The starting design is a 116-residue nanobody (VHH) with no well-defined predicted position on its target, a bacterial acylphosphatase.

Target sequence: MATTRAHIVVSGRVQGVFYRYSAVEEATRLGLSGWVKNLRDGRVEAVAEGERDAVERFVEWCRRGPPSAHVEKLDVDWEAPTGEFRGFETRY

Starting nanobody: EVQLVESGGGLVQAGGSLRLFCAASGFDVSNYEFAWLRQAPGKRREWVALIYADDEIYYADSVKDRFTISRDNAKNTVSLQMNSLKPEDTAIYFCARSQNNDGILWGQGTQVTVSS

Co-folded model of the target and the binder:
């Protein structure tokens, strides 16, 4: 299975709603590495790296988010994997 | 100074009830989203219940119709009423509030043990 990387930006009611916590839990369940962070403009940014099917599932999860979130827009850029991450964590 | 403190855990027989409390200090509960999560030995932490700032509520399927989350703004608490308890509900229960820029504010957890 091919390794891939997605750079994801999520817009909507996505901060202060457990989005980052939930993203770490989901990415970890899927065996992905990378990070998630809140942006100062109210969006959430994430990078996820791992097996293609798992990254695709994570992207589809991001489209919905946790129950408390209301996702209005999801921007995804697919990138070459770097292998630089160990685990999936919140950044600040 | 800002913290969450859980209480109300303990040992109870299957079929019994417990009520957990999450007391907030240093901020008002009225405008925040809160969750109860739990972690059983050797397992991942899992969602139990969530209450939005506008009081919409979500429950995990495993606890739906048995557990009730509620907010008491006057007492500055969030609570979890747990009925019809099963041995599978045995876990450390955590209260959590989300934060925009500092991650999640966690309580220290309270142990619930359900004996058969």
């Amino acid at each position: 299975m091919a390794t891939t990387r997605a750079h994801i930006v999520v817009s909507g009611r996505v901060q202060g709603v457990f989005y980052r916590y939930s993203a770490v839990e989901e990415a970890t369940r899927l065996g992905l590495s990378g990070w998630v962070k809140n942006l100062r403009d109210g969006r959430v940014e994430a990078v996820a790296e791992g097996e293609r099917d798992a990254v695709e599932r994570f992207v589809e999860w991001c489209r919905r988010g946790p129950p408390s979130a209301h996702v209005e827009k999801l921007d995804v850029d697919w990138e070459a994997p770097t292998g630089e991450f160990r685990g999936f964590e919140t950044r600040y | 100074e800002v913290q969450l403190v859980e209480s109300g855990g303990g040992l109870v027989q299957a079929g019994g009830s417990l009520r957990l409390f999450c007391a907030a200090s240093g901020f008002d509960v009225s405008n925040y989203e809160f969750a109860w999560l739990r972690q059983a030995p050797g397992k991942r932490r899992e969602w139990v219940a969530l209450i939005y700032a506008d009081d919409e509520i979500y429950y995990a399927d495993s606890v739906k119709d048995r557990f009730t989350i509620s907010r008491d703004n006057a007492k500055n608490t969030v609570s979890l009423q747990m009925n019809s308890l099963k041995p599978e509900d045995t876990a450390i229960y955590f209260c959590a509030r989300s934060q925009n820029n500092d991650g999640i504010l966690w309580g220290q957890g309270t142990q619930v043990t359900v004996s058969s």

All structures and binding changes described here are computed predictions, not measurements. Residues are numbered sequentially along each chain, not by an antibody scheme. Every mutation is in the nanobody, and each mutant is compared with the parent sequence, the best design up to that point.

Y52L/D102W/G103Y changes one residue in CDR2 and two in CDR3, none of which has an assignable contact. The combination is predicted to weaken binding and is dropped. The mutant's placement is also uncertain, so no contact explains the loss.

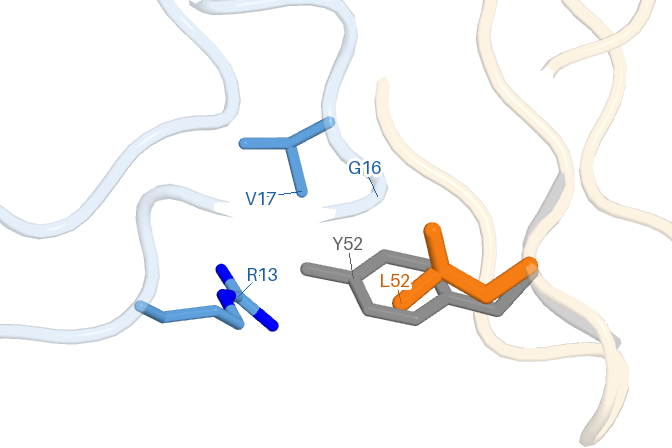
Y52L near target Arg13, Gly16 and Val17, with the old binder laid onto the new pose, the old side chain gray, the new one orange and target residues blue. These views use one predicted model apiece and draw its polar contacts as dashes; the description keeps to bonds found in a majority of the models.

Y58W/S98D enlarges an aromatic residue in CDR2 and puts an acid in CDR3, again at positions without defined partners. The modelled interaction gets stronger, and the mutant becomes the parent sequence. Trp58 rests on target Pro67, while Asp98 lies against target Gly16 and Phe18 and hydrogen-bonds to the backbone of Val17 and Phe18. An indole suits a proline ring and a carboxylate suits a loop's backbone NH groups, so either mutation could contribute.

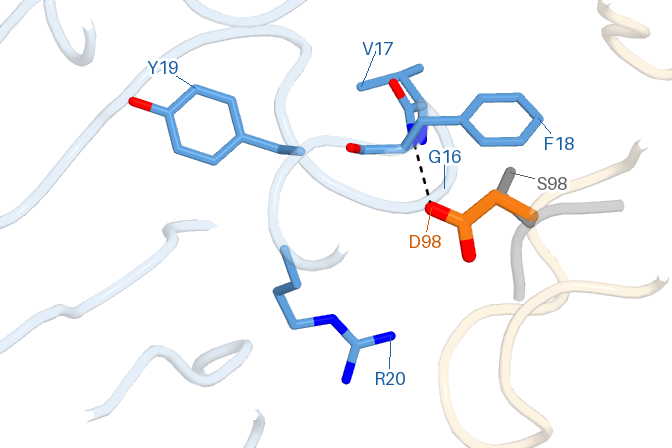
S98D beside the target segment from Gly16 to Arg20.

Y52D/D98N neutralizes that aspartate and replaces Tyr52, which touches target Arg13 and Ser68 and hydrogen-bonds to the Pro67 backbone. Predicted binding weakens, and the nanobody loses its defined position. The missing ring, the missing carboxylate at 98, or both may be responsible.

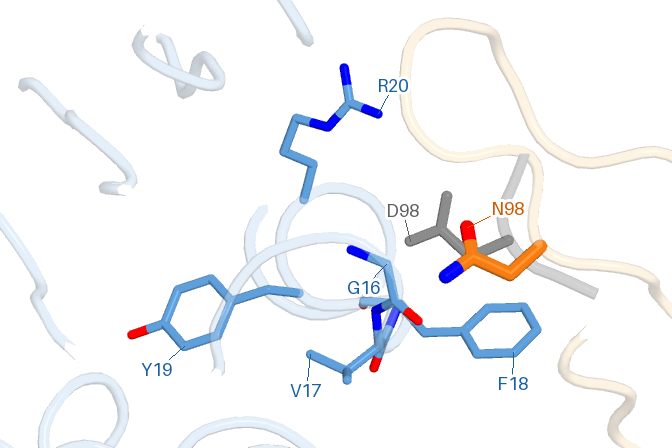
D98N with target Gly16, Val17, Phe18, Tyr19 and Arg20.

A96W exchanges a CDR3 methyl group lying against target Phe18 for an indole. The modelled interaction becomes much weaker, with no reliable placement. The space beside Phe18 is probably too small for tryptophan.

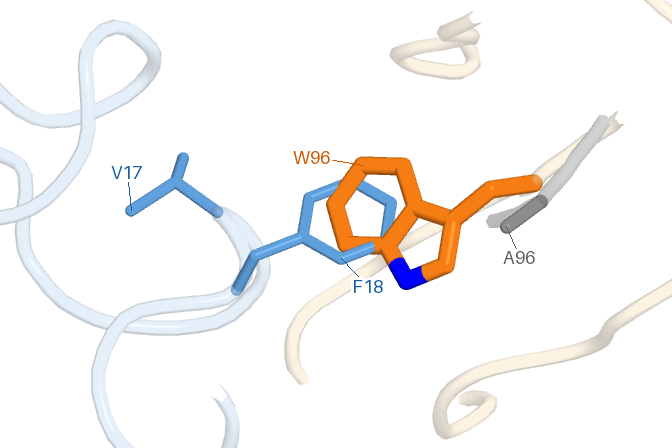
A96W near target Val17 and Phe18, with the mutant laid onto the parent's pose.

N100V/I104V alters two CDR3 residues. Asn100 hydrogen-bonds to the target Gly16 backbone and, through its own backbone, to Arg20, while Ile104 contacts target Phe18 and Tyr21. The pair is predicted to strengthen binding and is carried forward. Val100 meets target Gln15, and its backbone bonds to both Arg20 and Asn38. Val104 keeps both aromatic partners, binder Asp98 gains a bond to the target Gly16 backbone, and framework Trp47 trades target Pro66 for Tyr21. The loop may sit more snugly, though neither valine can be credited alone.

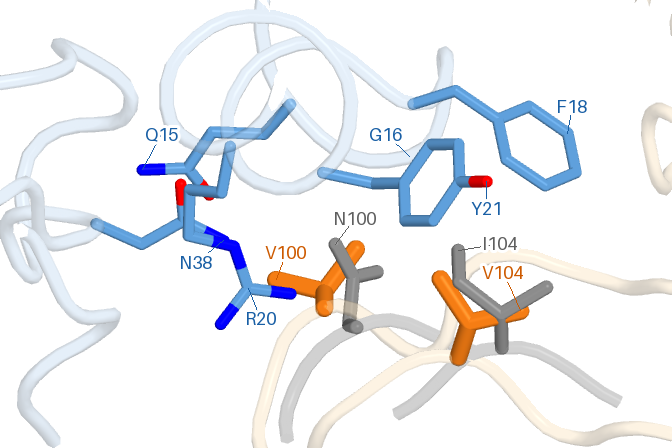
N100V/I104V among target Gln15, Phe18, Arg20, Tyr21 and Asn38.

L50W/V100Y puts aromatic rings in place of CDR2 Leu50, which touches target Pro67, and Val100, which touches target Gln15. Binding is expected to weaken. Trp50 additionally reaches target Ser68 and Tyr100 reaches Gly16, but binder Glu33 loses its contacts with target Phe18 and Ser68. The extra bulk may displace neighbouring residues.

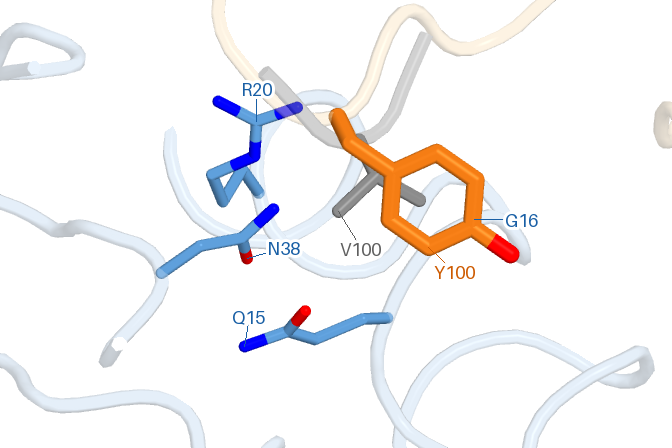
V100Y with target Gln15, Gly16, Arg20 and Asn38.

D98L/V104T makes a charged position nonpolar and a nonpolar one polar. In the parent sequence, Asp98 bonds to the target backbone from Gly16 to Phe18 and forms a salt bridge with Arg20, while Val104 lies against target Phe18 and Tyr21. Predicted binding falls sharply, and no dependable pose remains. Leucine cannot make the aspartate's bonds, and threonine brings a hydroxyl to an aromatic patch, so both mutations are plausible causes.

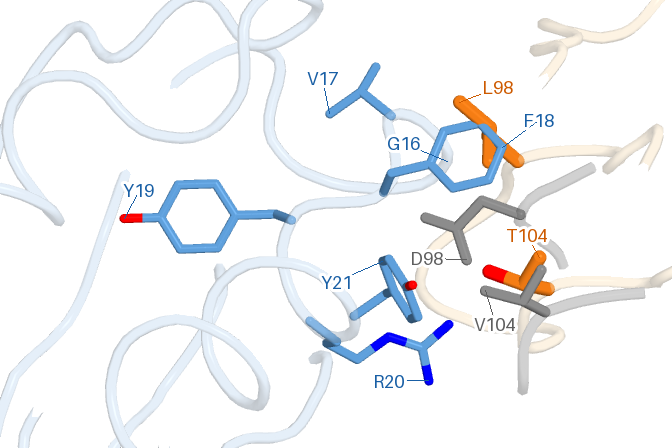
D98L/V104T near target Gly16 through Tyr21, with the mutant laid onto the parent's pose.

A96P substitutes proline for the alanine next to target Phe18. The modelled interaction is essentially unchanged, and alanine stays. Pro96 still touches Phe18, although binder Glu33 and Trp47 shed contacts. Taken with A96W, this suggests a site that accepts compact side chains.

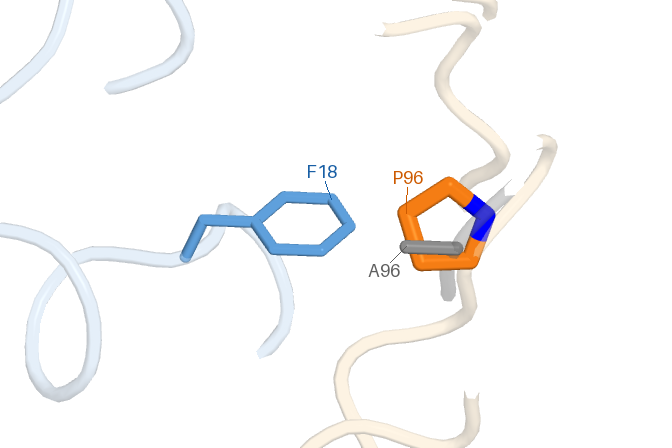
A96P beside target Phe18.

V104G removes the side chain that meets target Phe18 and Tyr21. This is predicted to weaken binding greatly, and the nanobody's position becomes uncertain. The likely cost is lost nonpolar contact with the rings, perhaps compounded by glycine's flexibility.

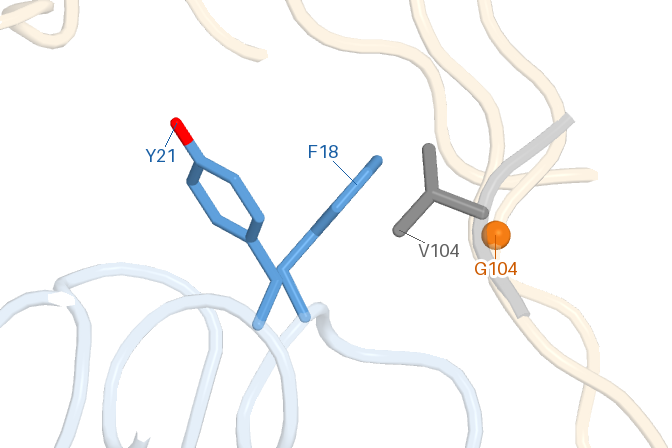
V104G with target Phe18 and Tyr21.

D102V replaces a CDR3 acid whose backbone hydrogen-bonds to target Arg20. The modelled interaction gets weaker. That bond survives, but binder Asp98 loses its bond to target Gly16, Glu33 its bond to target Ser68, and Trp47 its contact with target Tyr21. The effect seems indirect, possibly because a branched, nonpolar residue alters the loop's shape.

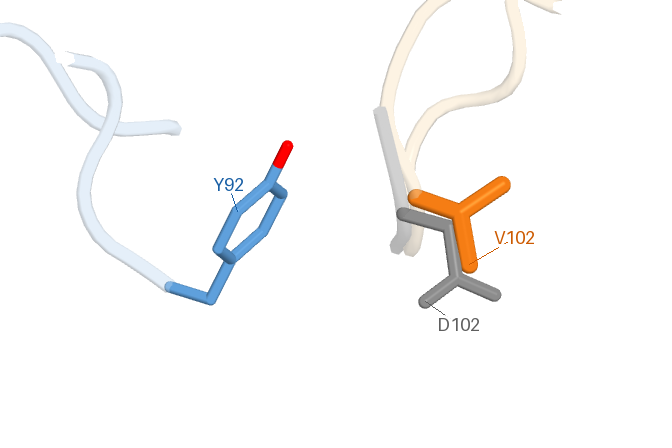
D102V near target Tyr92.

Y52W enlarges the CDR2 ring that touches target Ser68 and bonds to the Pro67 backbone. Predicted binding stays about level, so tyrosine is retained. Trp52 contacts target Arg13 and Ser68 and bonds to the Ser68 backbone instead, apparently an even exchange between rings that can each donate a hydrogen bond.

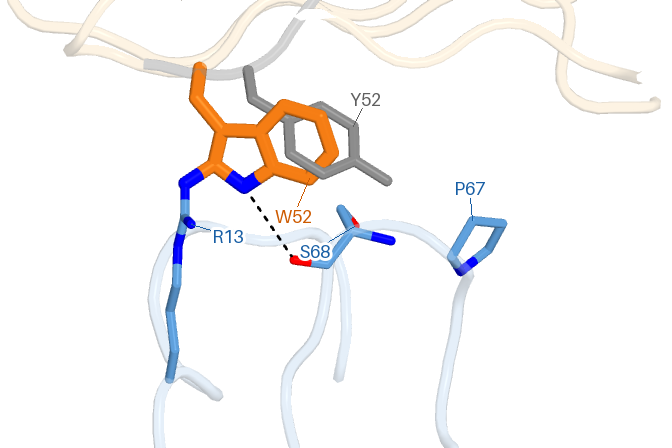
Y52W with target Arg13, Pro67 and Ser68.

L50F places a phenyl ring where leucine touches target Pro67. The mutation is predicted to strengthen binding and joins the parent sequence. Phe50 lies on target Ser68, binder Tyr52 bonds to that serine's backbone, and binder Asp54 and Glu56 form salt bridges with target Arg13. Meanwhile, binder Glu33 withdraws from target Val17, Phe18 and Ser68. The gain may come from a resettling of CDR2. The earlier tryptophan came with V100Y, so it sets no firm size limit here.

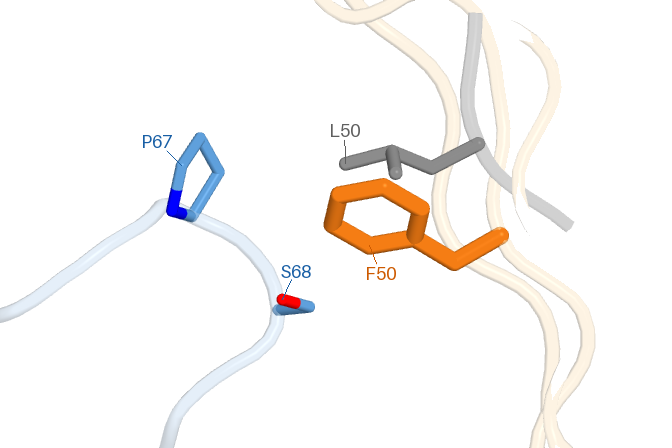
L50F beside target Pro67 and Ser68.

E33L/Q99R/D102E changes CDR1 Glu33, now only grazing target Gly16, and two CDR3 residues whose backbones bond to target Arg20. The modelled interaction strengthens, and all three mutations are kept. Leu33 packs against target Val17 and Phe18, and Arg99 and Glu102 preserve the backbone bonds, although binder Asp54 loses its salt bridge. Matching leucine to a nonpolar patch is the most visible explanation, but its share is not isolated.

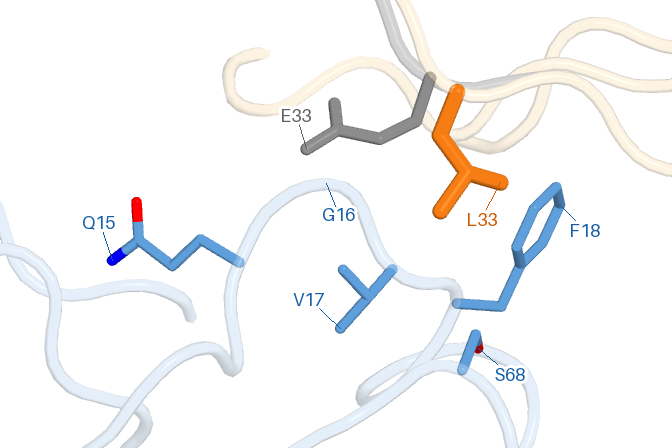
E33L with target Gln15 through Phe18 and Ser68.

L33G/R97K/D98E removes that leucine side chain, replaces an arginine that brushes target Phe18, and lengthens the acid held by the target loop and Arg20. Computed binding is weaker. Glu98 keeps the backbone bonds and salt bridge, and Lys97 remains peripheral, but Gly33 merely skims target Gly16. Binder Val100 also parts from target Gln15 and Asn38. Lost packing at 33, or a CDR3 shifted by the longer acid, could account for the decline.

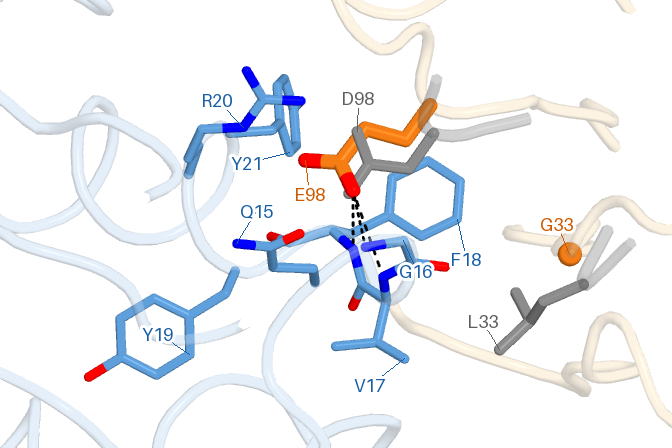
L33G/D98E along the target segment from Gln15 to Tyr21.

L33N/G103V puts an amide in place of the leucine on target Val17 and Phe18, and adds a side chain to Gly103, whose backbone bonds to target Tyr92. A large loss of binding is predicted. Asn33 bonds to the target Gly16 backbone but lacks leucine's packing. Val103 makes only glancing contact with Tyr92, and binder Glu102 loses its backbone bond to target Arg20. The new hydrogen bond probably cannot offset these losses, and valine may resist a conformation open to glycine.

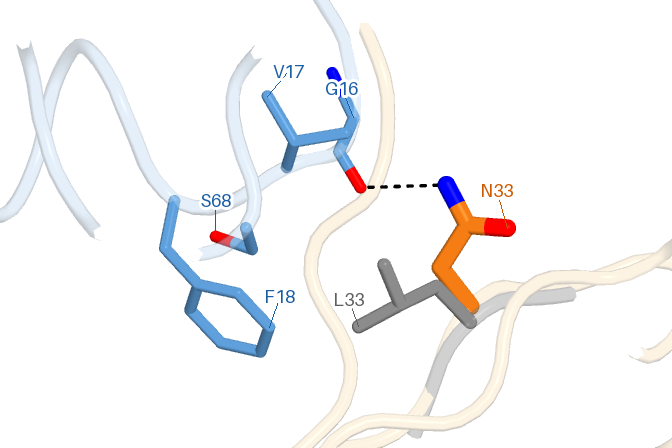
L33N with target Gly16, Val17, Phe18 and Ser68.

A35L/W58L/D98K enlarges a CDR1 alanine touching target Phe18, removes the indole on target Pro67, and reverses the charge paired with target Arg20. The modelled interaction is far weaker, and the nanobody can no longer be placed with confidence. Lysine is likely a poor partner for backbone NH groups and arginine, though crowding at 35 and lost packing at 58 may also matter.

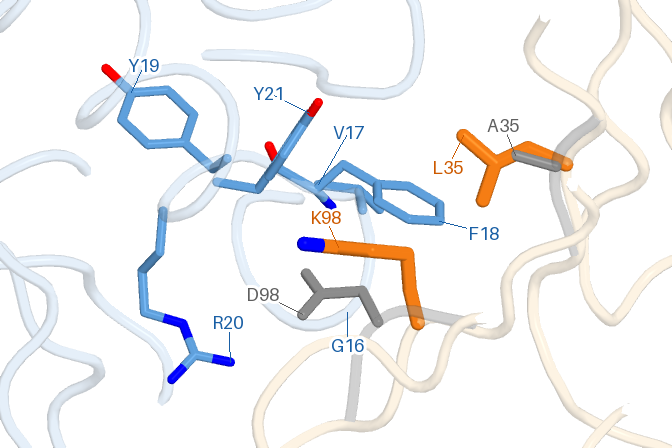
A35L/D98K near target Gly16 through Tyr21, with the mutant laid onto the parent's pose.

The best design overall carries E33L/L50F/Y58W/S98D/Q99R/N100V/D102E/I104V. It has a confidently modelled interface and is predicted to bind far more strongly than the starting nanobody.

Final sequence: EVQLVESGGGLVQAGGSLRLFCAASGFDVSNYLFAWLRQAPGKRREWVAFIYADDEIWYADSVKDRFTISRDNAKNTVSLQMNSLKPEDTAIYFCARDRVNEGVLWGQGTQVTVSS

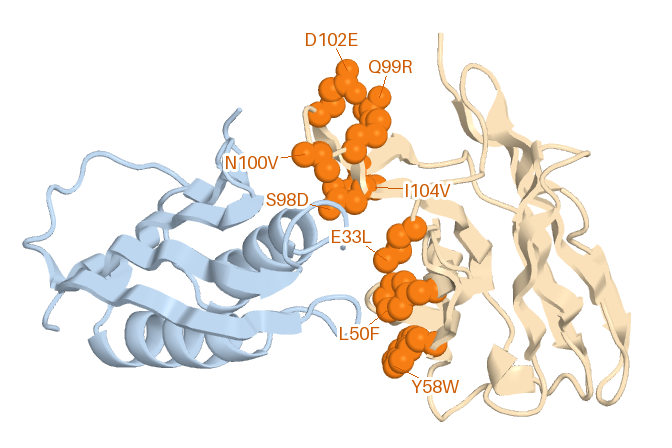
The whole final complex, with the target pale blue, the binder pale orange and side chains that differ from the start as orange spheres.

The predictions favor a binder that offers an acid to the target's Gly16 to Arg20 segment and surrounds target Phe18 and Tyr21 with nonpolar groups. Binder Asp98 supplies the acid, accepting backbone hydrogen bonds and pairing with target Arg20. Binder Leu33, Ala35, Trp47, Ala96 and Val104 enclose Phe18, while Trp47, Val104 and Trp106 cover Tyr21. Single mutations give the clearest evidence for a compact residue at 96 and a side chain such as valine at 104.

At target Pro67 and Ser68, the predictions favor aromatic binder residues: phenylalanine at 50, tyrosine or tryptophan at 52, and tryptophan at 58. Binder positions 99, 100, 102 and 103 engage target Arg20, Asn38 and Tyr92 through backbone atoms, so loop shape probably matters there, with valine at 100, an acid at 102 and glycine at 103 as the preferred pattern. The clearest things to avoid are great bulk at 96, glycine at 104 and valine at 102. Replacing Asp98, or trading Leu33 for a tiny or polar residue, is also disfavored, although that evidence comes only from combined mutations.